Client: The target is a DUF309 domain-containing protein from Bacilli, and the binder is a 64-residue minibinder.

Target sequence: MLYPKEYYEFFICFNEGDYYTCHDLLEEMWMEDKANLFFKGLLQMSVAIYHYEYGNVKGARLMMRAAHSYLQSYRPKHWGLDLEKVYGFISACLSIIPETIDTIPYEEVKTLPVLPHIYLFLEDD

Starting binder: MERVTEREFDQLARAIIRLIRTNPNPRKRREARRVFRELLREAVDGPGVAEVARRLAAVLRALN

Folding the sequences together gives this model.
């Protein structure tokens, strides 16, 4: 395998919407290389979506901003991931996540604006 | 060319991720994801890379 096994699994889990497992996978990789802002950025993006789906809108907004910052320098492509596409996705999310809402009950999450969809491909370098 | 087997695994992984997106049968998509995760867990100890590649090729055939 050219990449850590957790990286391949991340693609599958993220594309399924299993953002909690994405957190665990990315954290495993990040703990082995704590200076790696690529893993940190993907982790923050995944966790942001998870929190948004559970009503922590402020947390989602802050984490998505962090992801935007961490992933900027990895454009246009890194480890087979199209970062132009990912960066555009994060930017679109930031334009949609309400800035005036902090937290809402889980049962009211359906009233939040829907985030855009992205499918992540592992591409040739 | 030291990493030919690793390149083959990576090419198969890319193909599976792409085909999971496009396969019309949701049961085949779920099975492909499950098998891929299982094979990734088994591949941690480098000696199984060729066997993992063979199993991934079988998954690709099942998706087509």
């Amino acid at each position: 395998m050219l990449y850590p096994k957790e990286y391949y699994e991340f693609f599958i889990c993220f594309n399924e919407g299993d953002y909690y497992t994405c957190h665990d996978l990315l954290e495993e990789m990040w703990m082995e290389d704590k200076a790696n802002l690529f893993f940190k950025g993907l982790l923050q993006m995944s966790v942001a979506i998870y929190h948004y789906e559970y009503g922590n809108v402020k947390g989602a907004r802050l984490m998505m901003r962090a992801a935007h910052s961490y992933l900027q320098s990895y454009r246009p492509k890194h480890w087979g991931l199209d970062l132009e596409k990912v960066y555009g996705f994060i930017s679109a999310c930031l334009s949609i996540i309400p800035e005036t809402i902090d937290t809402i009950p889980y049962e009211e999450v359906k009233t939040l604006p829907v985030l855009p969809h992205i499918y992540l491909f592992l591409e040739d370098d | 060319m030291e990493r030919v087997t690793e390149r083959e695994f990576d090419q198969l992984a890319r193909a599976i991720i792409r085909l999971i997106r496009t396969n019309p049968n949701p049961r085949k998509r779920r099975e492909a994801r499950r098998v891929f995760r299982e094979l990734l867990r088994e591949a941690v100890d480098g000696p199984g890379v060729a066997e993992v590649a063979r199993r991934l090729a079988a998954v690709l055939r099942a998706l087509n």

What is the site like?

Consultant: It combines a helical face, including target Tyr8, Phe11, Ile12 and Glu16, with loops at both ends of the chain. The binder rests its first two helices there. All structures and outcomes discussed here are model predictions rather than experimental measurements.

Client: What does D10R, in helix 1, do to the starting binder?

Consultant: The mutant ranks worse. Binder Asp10 touches target Leu2 and hydrogen-bonds to Tyr8, while the arginine version cannot be placed reliably. Losing that bond may matter in this particular sequence.

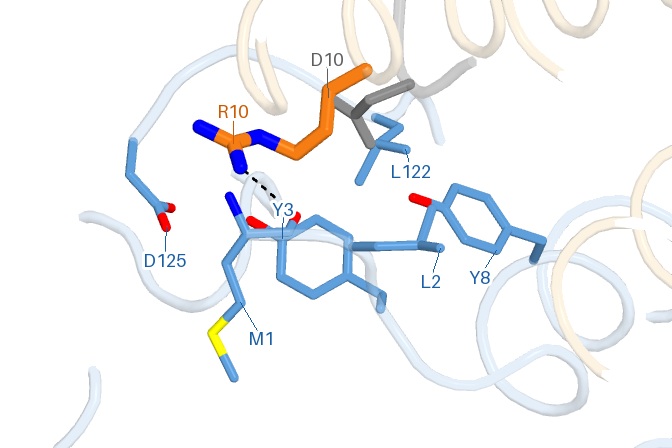
D10R near target Leu2 and Tyr8, with the old side chain gray, the new one orange and target residues blue. Here and below, any dashes link polar atoms that lie close in one sampled model; the discussion ignores those that don't recur across predictions.

Client: And R14F, one turn along?

Consultant: Predicted binding is weaker. Binder Arg14 lies along target Leu122, Glu123 and Asp124, forming a salt bridge with the last. The mutant has no dependable pose; a rigid ring may suit this acidic loop less than a flexible chain does.

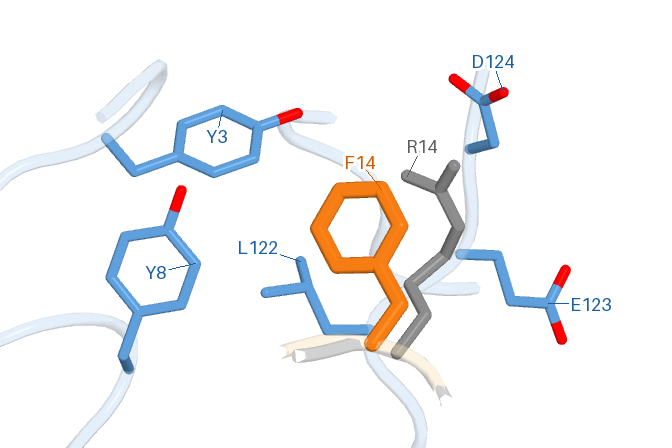
R14F beside target Leu122, Glu123 and Asp124.

Client: What about R14E with I20T, both in helix 1?

Consultant: That pair ranks far worse, and its placement is uncertain. Glutamate could be repelled by target Glu123 and Asp124, where the arginine sits. But binder Ile20, which grazes target Ile12 and Tyr119, also becomes more polar, so neither edit can take the blame alone.

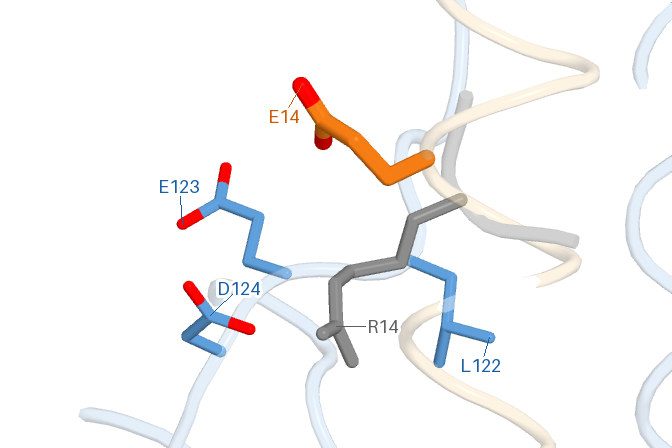
R14E laid onto the earlier design's pose, near target Leu122, Glu123 and Asp124.

Client: How does R21F, late in helix 1, fare?

Consultant: It is predicted to bind better and becomes the current lead. Binder Arg21 contacts target Tyr119 and Phe121. Phenylalanine keeps both neighbours and adds Ile12, Asn15 and Glu16, although backbone hydrogen bonds to Tyr119 disappear. The ring probably helps by filling space between the target's helix and loop.

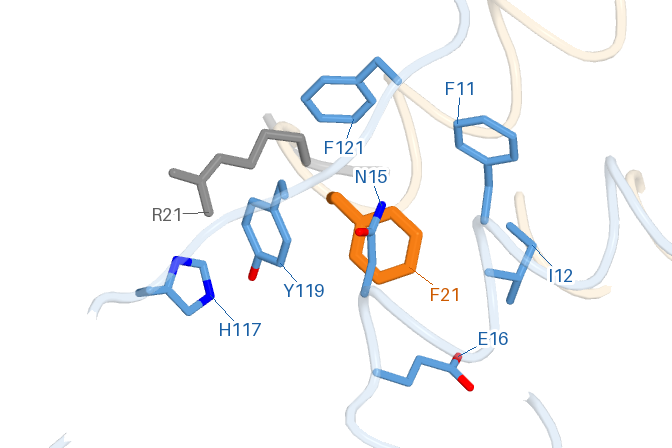
R21F among target Ile12, Asn15, Glu16, Tyr119 and Phe121.

Client: With that carried forward, what does R33H do in helix 2?

Consultant: The ranking is about the same, so the current lead stays. Binder Arg33 forms a salt bridge with target Glu16, whereas histidine hydrogen-bonds to it and also touches Ile12. That looks like an even exchange.

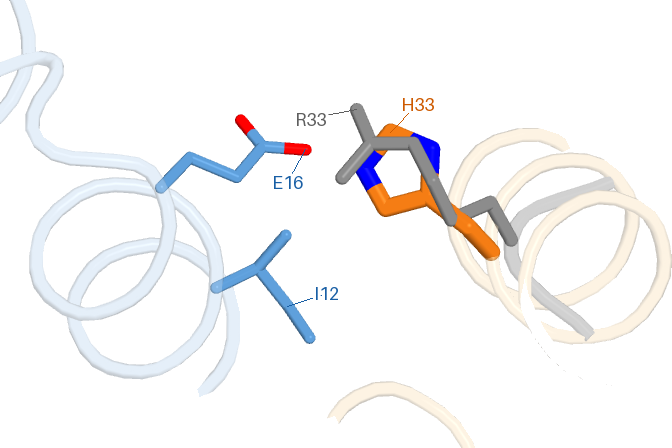
R33H next to target Ile12 and Glu16.

Client: Back in helix 1, what about I17V?

Consultant: The modelled interaction gets weaker. Binder Ile17 nestles against target Phe11, Ile12 and Phe121, while valine, one carbon smaller, only brushes the two rings. This hydrophobic patch seems to need the extra reach.

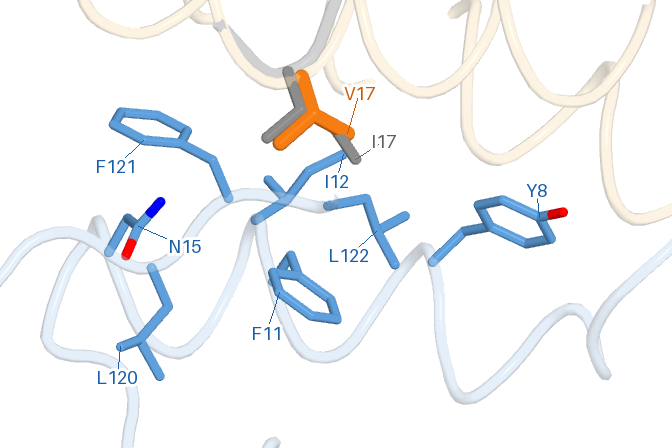
I17V facing target Phe11, Ile12 and Phe121.

Client: Suppose F9Y and R14N come together in that helix?

Consultant: The mutant is predicted to bind worse. In the current lead, binder Phe9 meets target Met1 and Tyr8, and binder Arg14 touches target Leu122 and hydrogen-bonds to the Glu123 backbone. No trustworthy pose emerges after the edits. Asparagine may be too short, or tyrosine's hydroxyl unwelcome, but their effects cannot be separated.

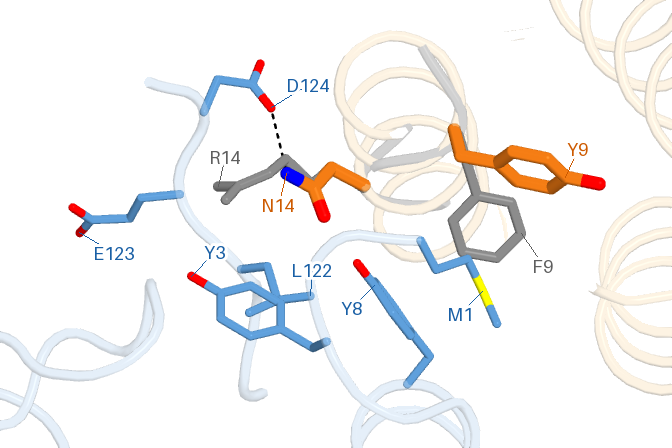
F9Y and R14N with target Met1, Tyr8, Leu122 and Glu123.

Client: What comes of A57R in helix 3 plus L63P in the tail?

Consultant: This mutant ranks far better and takes over as the current lead. Neither position has a lasting contact with the target, before or after. Elsewhere, binder Arg14 gains packing against target Glu123 and Asp124, and binder Leu40 against target Tyr8. The effect may be indirect, but the contacts don't show how it arises or which edit is responsible.

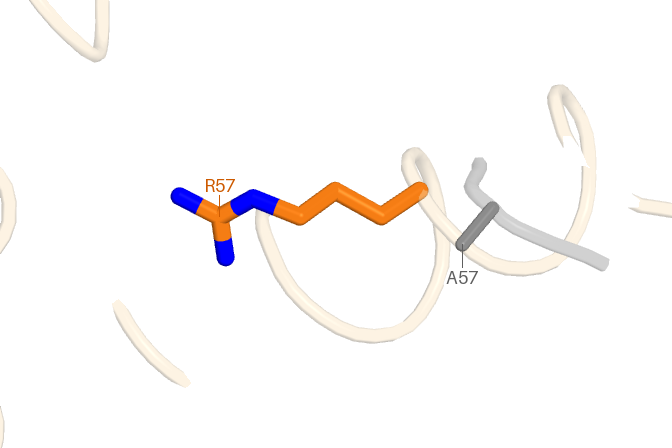
A57R, with no target residue close enough to be drawn.

Client: How does D10R behave on this background?

Consultant: Predicted binding is essentially unchanged, and the edit is not kept. Binder Asp10's contacts with target Leu2 and Tyr8 give way to arginine resting against target Tyr3. Since the same edit hurts the starting design, its cost apparently depends on the rest of the binder.

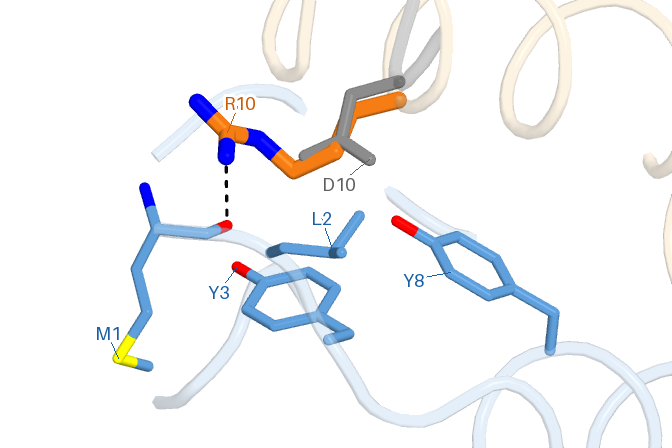
D10R near target Leu2, Tyr3 and Tyr8.

Client: And R37L, in helix 2?

Consultant: It ranks about level with the current lead, which stays. Binder Arg37 only skims target Ile12, Cys13 and Glu16, and leucine makes no persistent contact, so there is probably little to lose here.

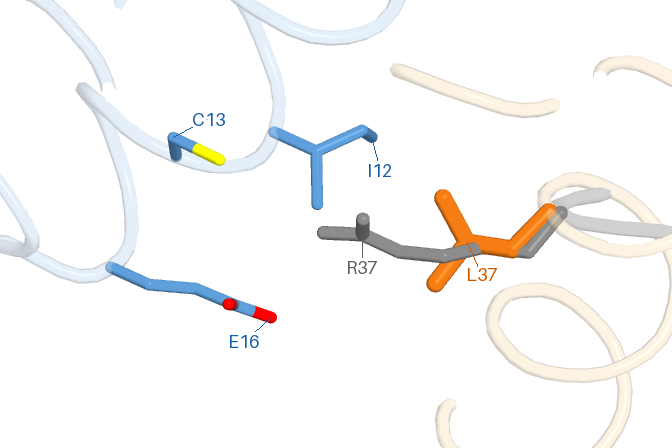
R37L with target Ile12, Cys13 and Glu16.

Client: What happens with I17W?

Consultant: Predicted binding is far weaker. Binder Ile17 sits against target Phe11, and the tryptophan mutant finds no convincing pose. Its double ring is probably too bulky. Taken with the valine result, this suggests a space that fits isoleucine closely.

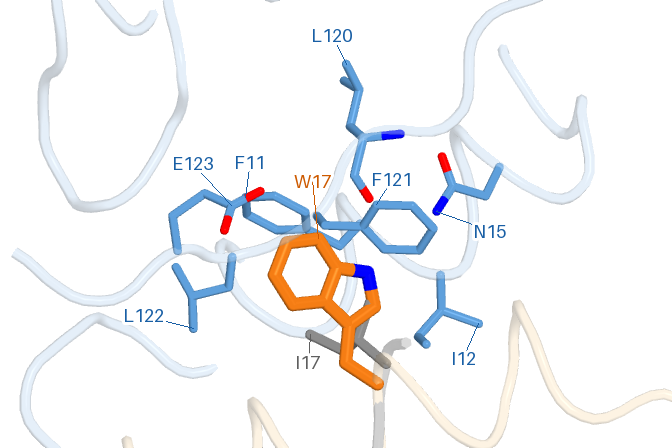
I17W laid onto the earlier design's pose, near target Phe11, Ile12 and Phe121.

Client: Where does F9M rank?

Consultant: About the same, so it is not adopted. Binder Phe9 touches target Met1 and Tyr8, while methionine keeps only Met1. Binder Asp10 and Ile17 pick up packing against target Tyr8, which may compensate. An aromatic ring seems optional here.

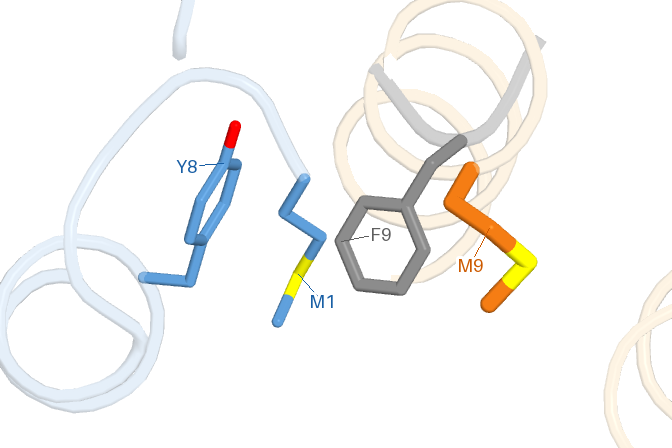
F9M beside target Met1 and Tyr8.

Client: What is the effect of F21Y?

Consultant: The modelled interaction gets much weaker. Tyrosine retains all the neighbours of binder Phe21 and adds hydrogen bonds to target Glu16 and the Ile12 backbone, so the contacts don't readily explain the drop. Binder Arg33 does lose its packing against target Glu16. Perhaps the hydroxyl disturbs that pairing, or taking it out of water costs more than its bonds repay.

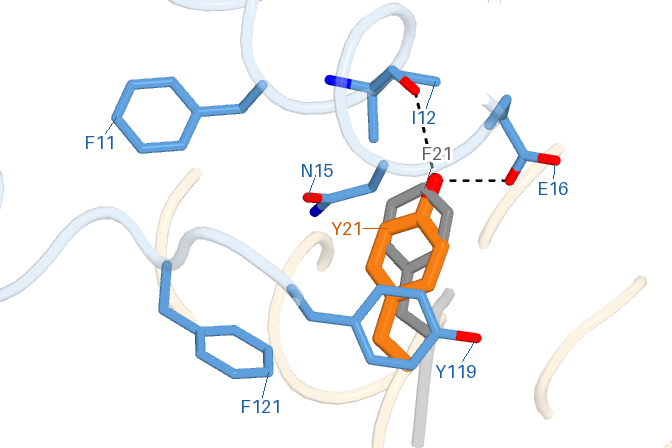
F21Y among target Ile12, Asn15, Glu16, Tyr119 and Phe121.

Client: How about A50V, in helix 3?

Consultant: It is predicted to bind about equally well, and the current lead stands. Neither alanine nor valine engages the target consistently, which fits a position outside the interface.

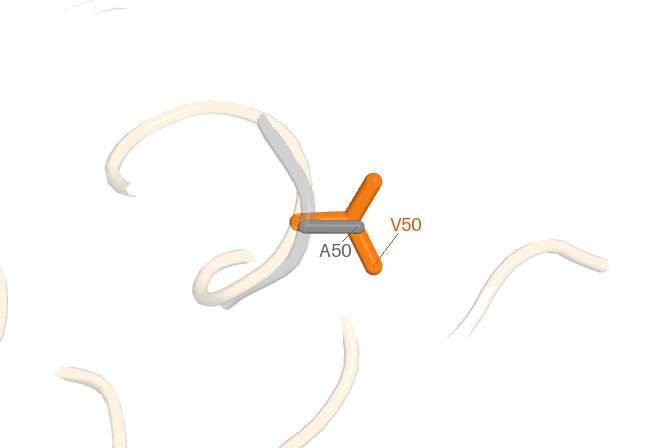
A50V, with no target residue near enough to appear.

Client: And A43G, in the loop after helix 2?

Consultant: Predicted binding is far stronger, making this the current lead. Binder Ala43 touches target Met1, whereas glycine has no stable contact. Nearby, binder Glu6 and Phe9 shift from target Met1 to Leu2, and binder Phe9 also leaves target Tyr8. Binder Asp10 gains target Met1, and binder Arg14 gains a hydrogen bond to the backbone of target Glu123. Glycine's small size or flexibility may let the target's N-terminus settle differently.

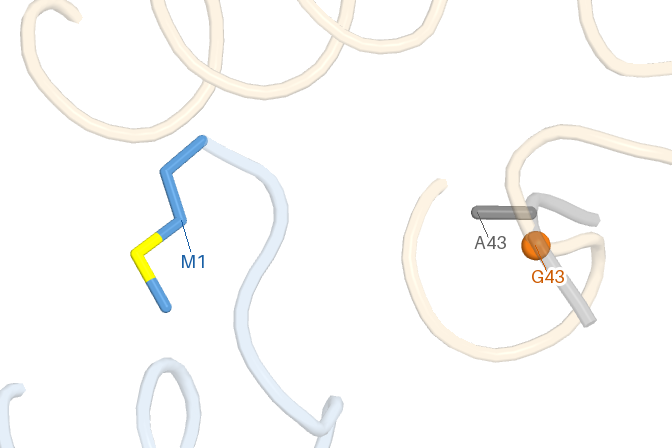
A43G near target Met1.

Client: What does R14M do from there?

Consultant: The ranking hardly moves, so arginine stays. Binder Arg14 touches target Leu122 and hydrogen-bonds to Tyr3 and the Glu123 backbone. Methionine gives up those bonds but lies along target Leu122, Glu123 and Asp124. On this background, length and flexibility may count for more than positive charge.

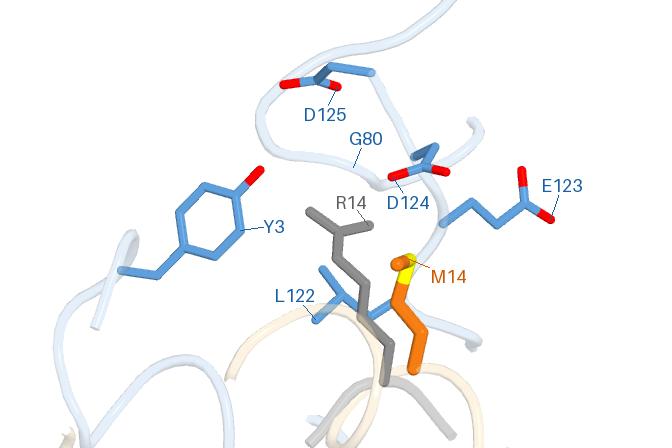
R14M alongside target Tyr3, Leu122, Glu123 and Asp124.

Client: Which design is best overall?

Consultant: The one carrying R21F, A43G, A57R and L63P. It ranks far better than the start, and its interface is predicted with confidence.

Its sequence is: MERVTEREFDQLARAIIRLIFTNPNPRKRREARRVFRELLREGVDGPGVAEVARRLRAVLRAPN

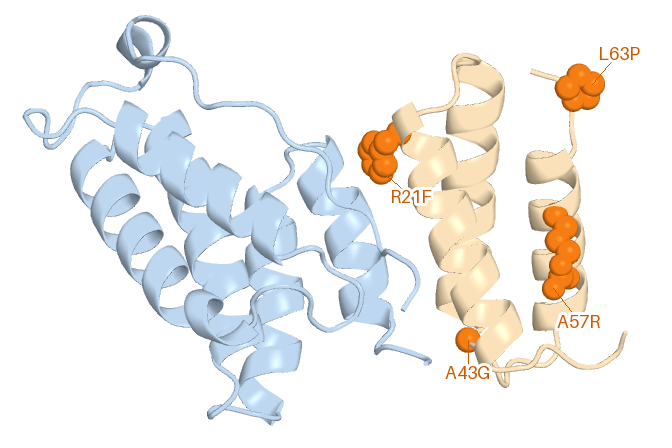
The whole final complex, with the target pale blue, the binder pale orange and side chains that differ from the start as orange spheres.

Client: So what does this target want from a binder?

Consultant: The predictions favor a closely fitted hydrophobic centre on helix 1. Binder Ile17 meets target Tyr8, Phe11 and Ile12, while binder Phe21 spans from the target's helix to its Tyr119 and Phe121. At binder position 14 they favor a long, flexible side chain, arginine or methionine, along the acidic loop. Binder position 33 can pair with target Glu16 as either arginine or histidine, and binder positions 9, 10 and 37 each tolerate a substitution, at least on one background.

They also favor glycine at binder position 43, and binder Arg57 and Pro63 as a pair, though none holds the target directly. The binder residues to avoid are valine or tryptophan at 17, tyrosine or a return to arginine at 21, and phenylalanine at 14. Glutamate and asparagine at 14 are suspect too, but each appears only alongside a second edit.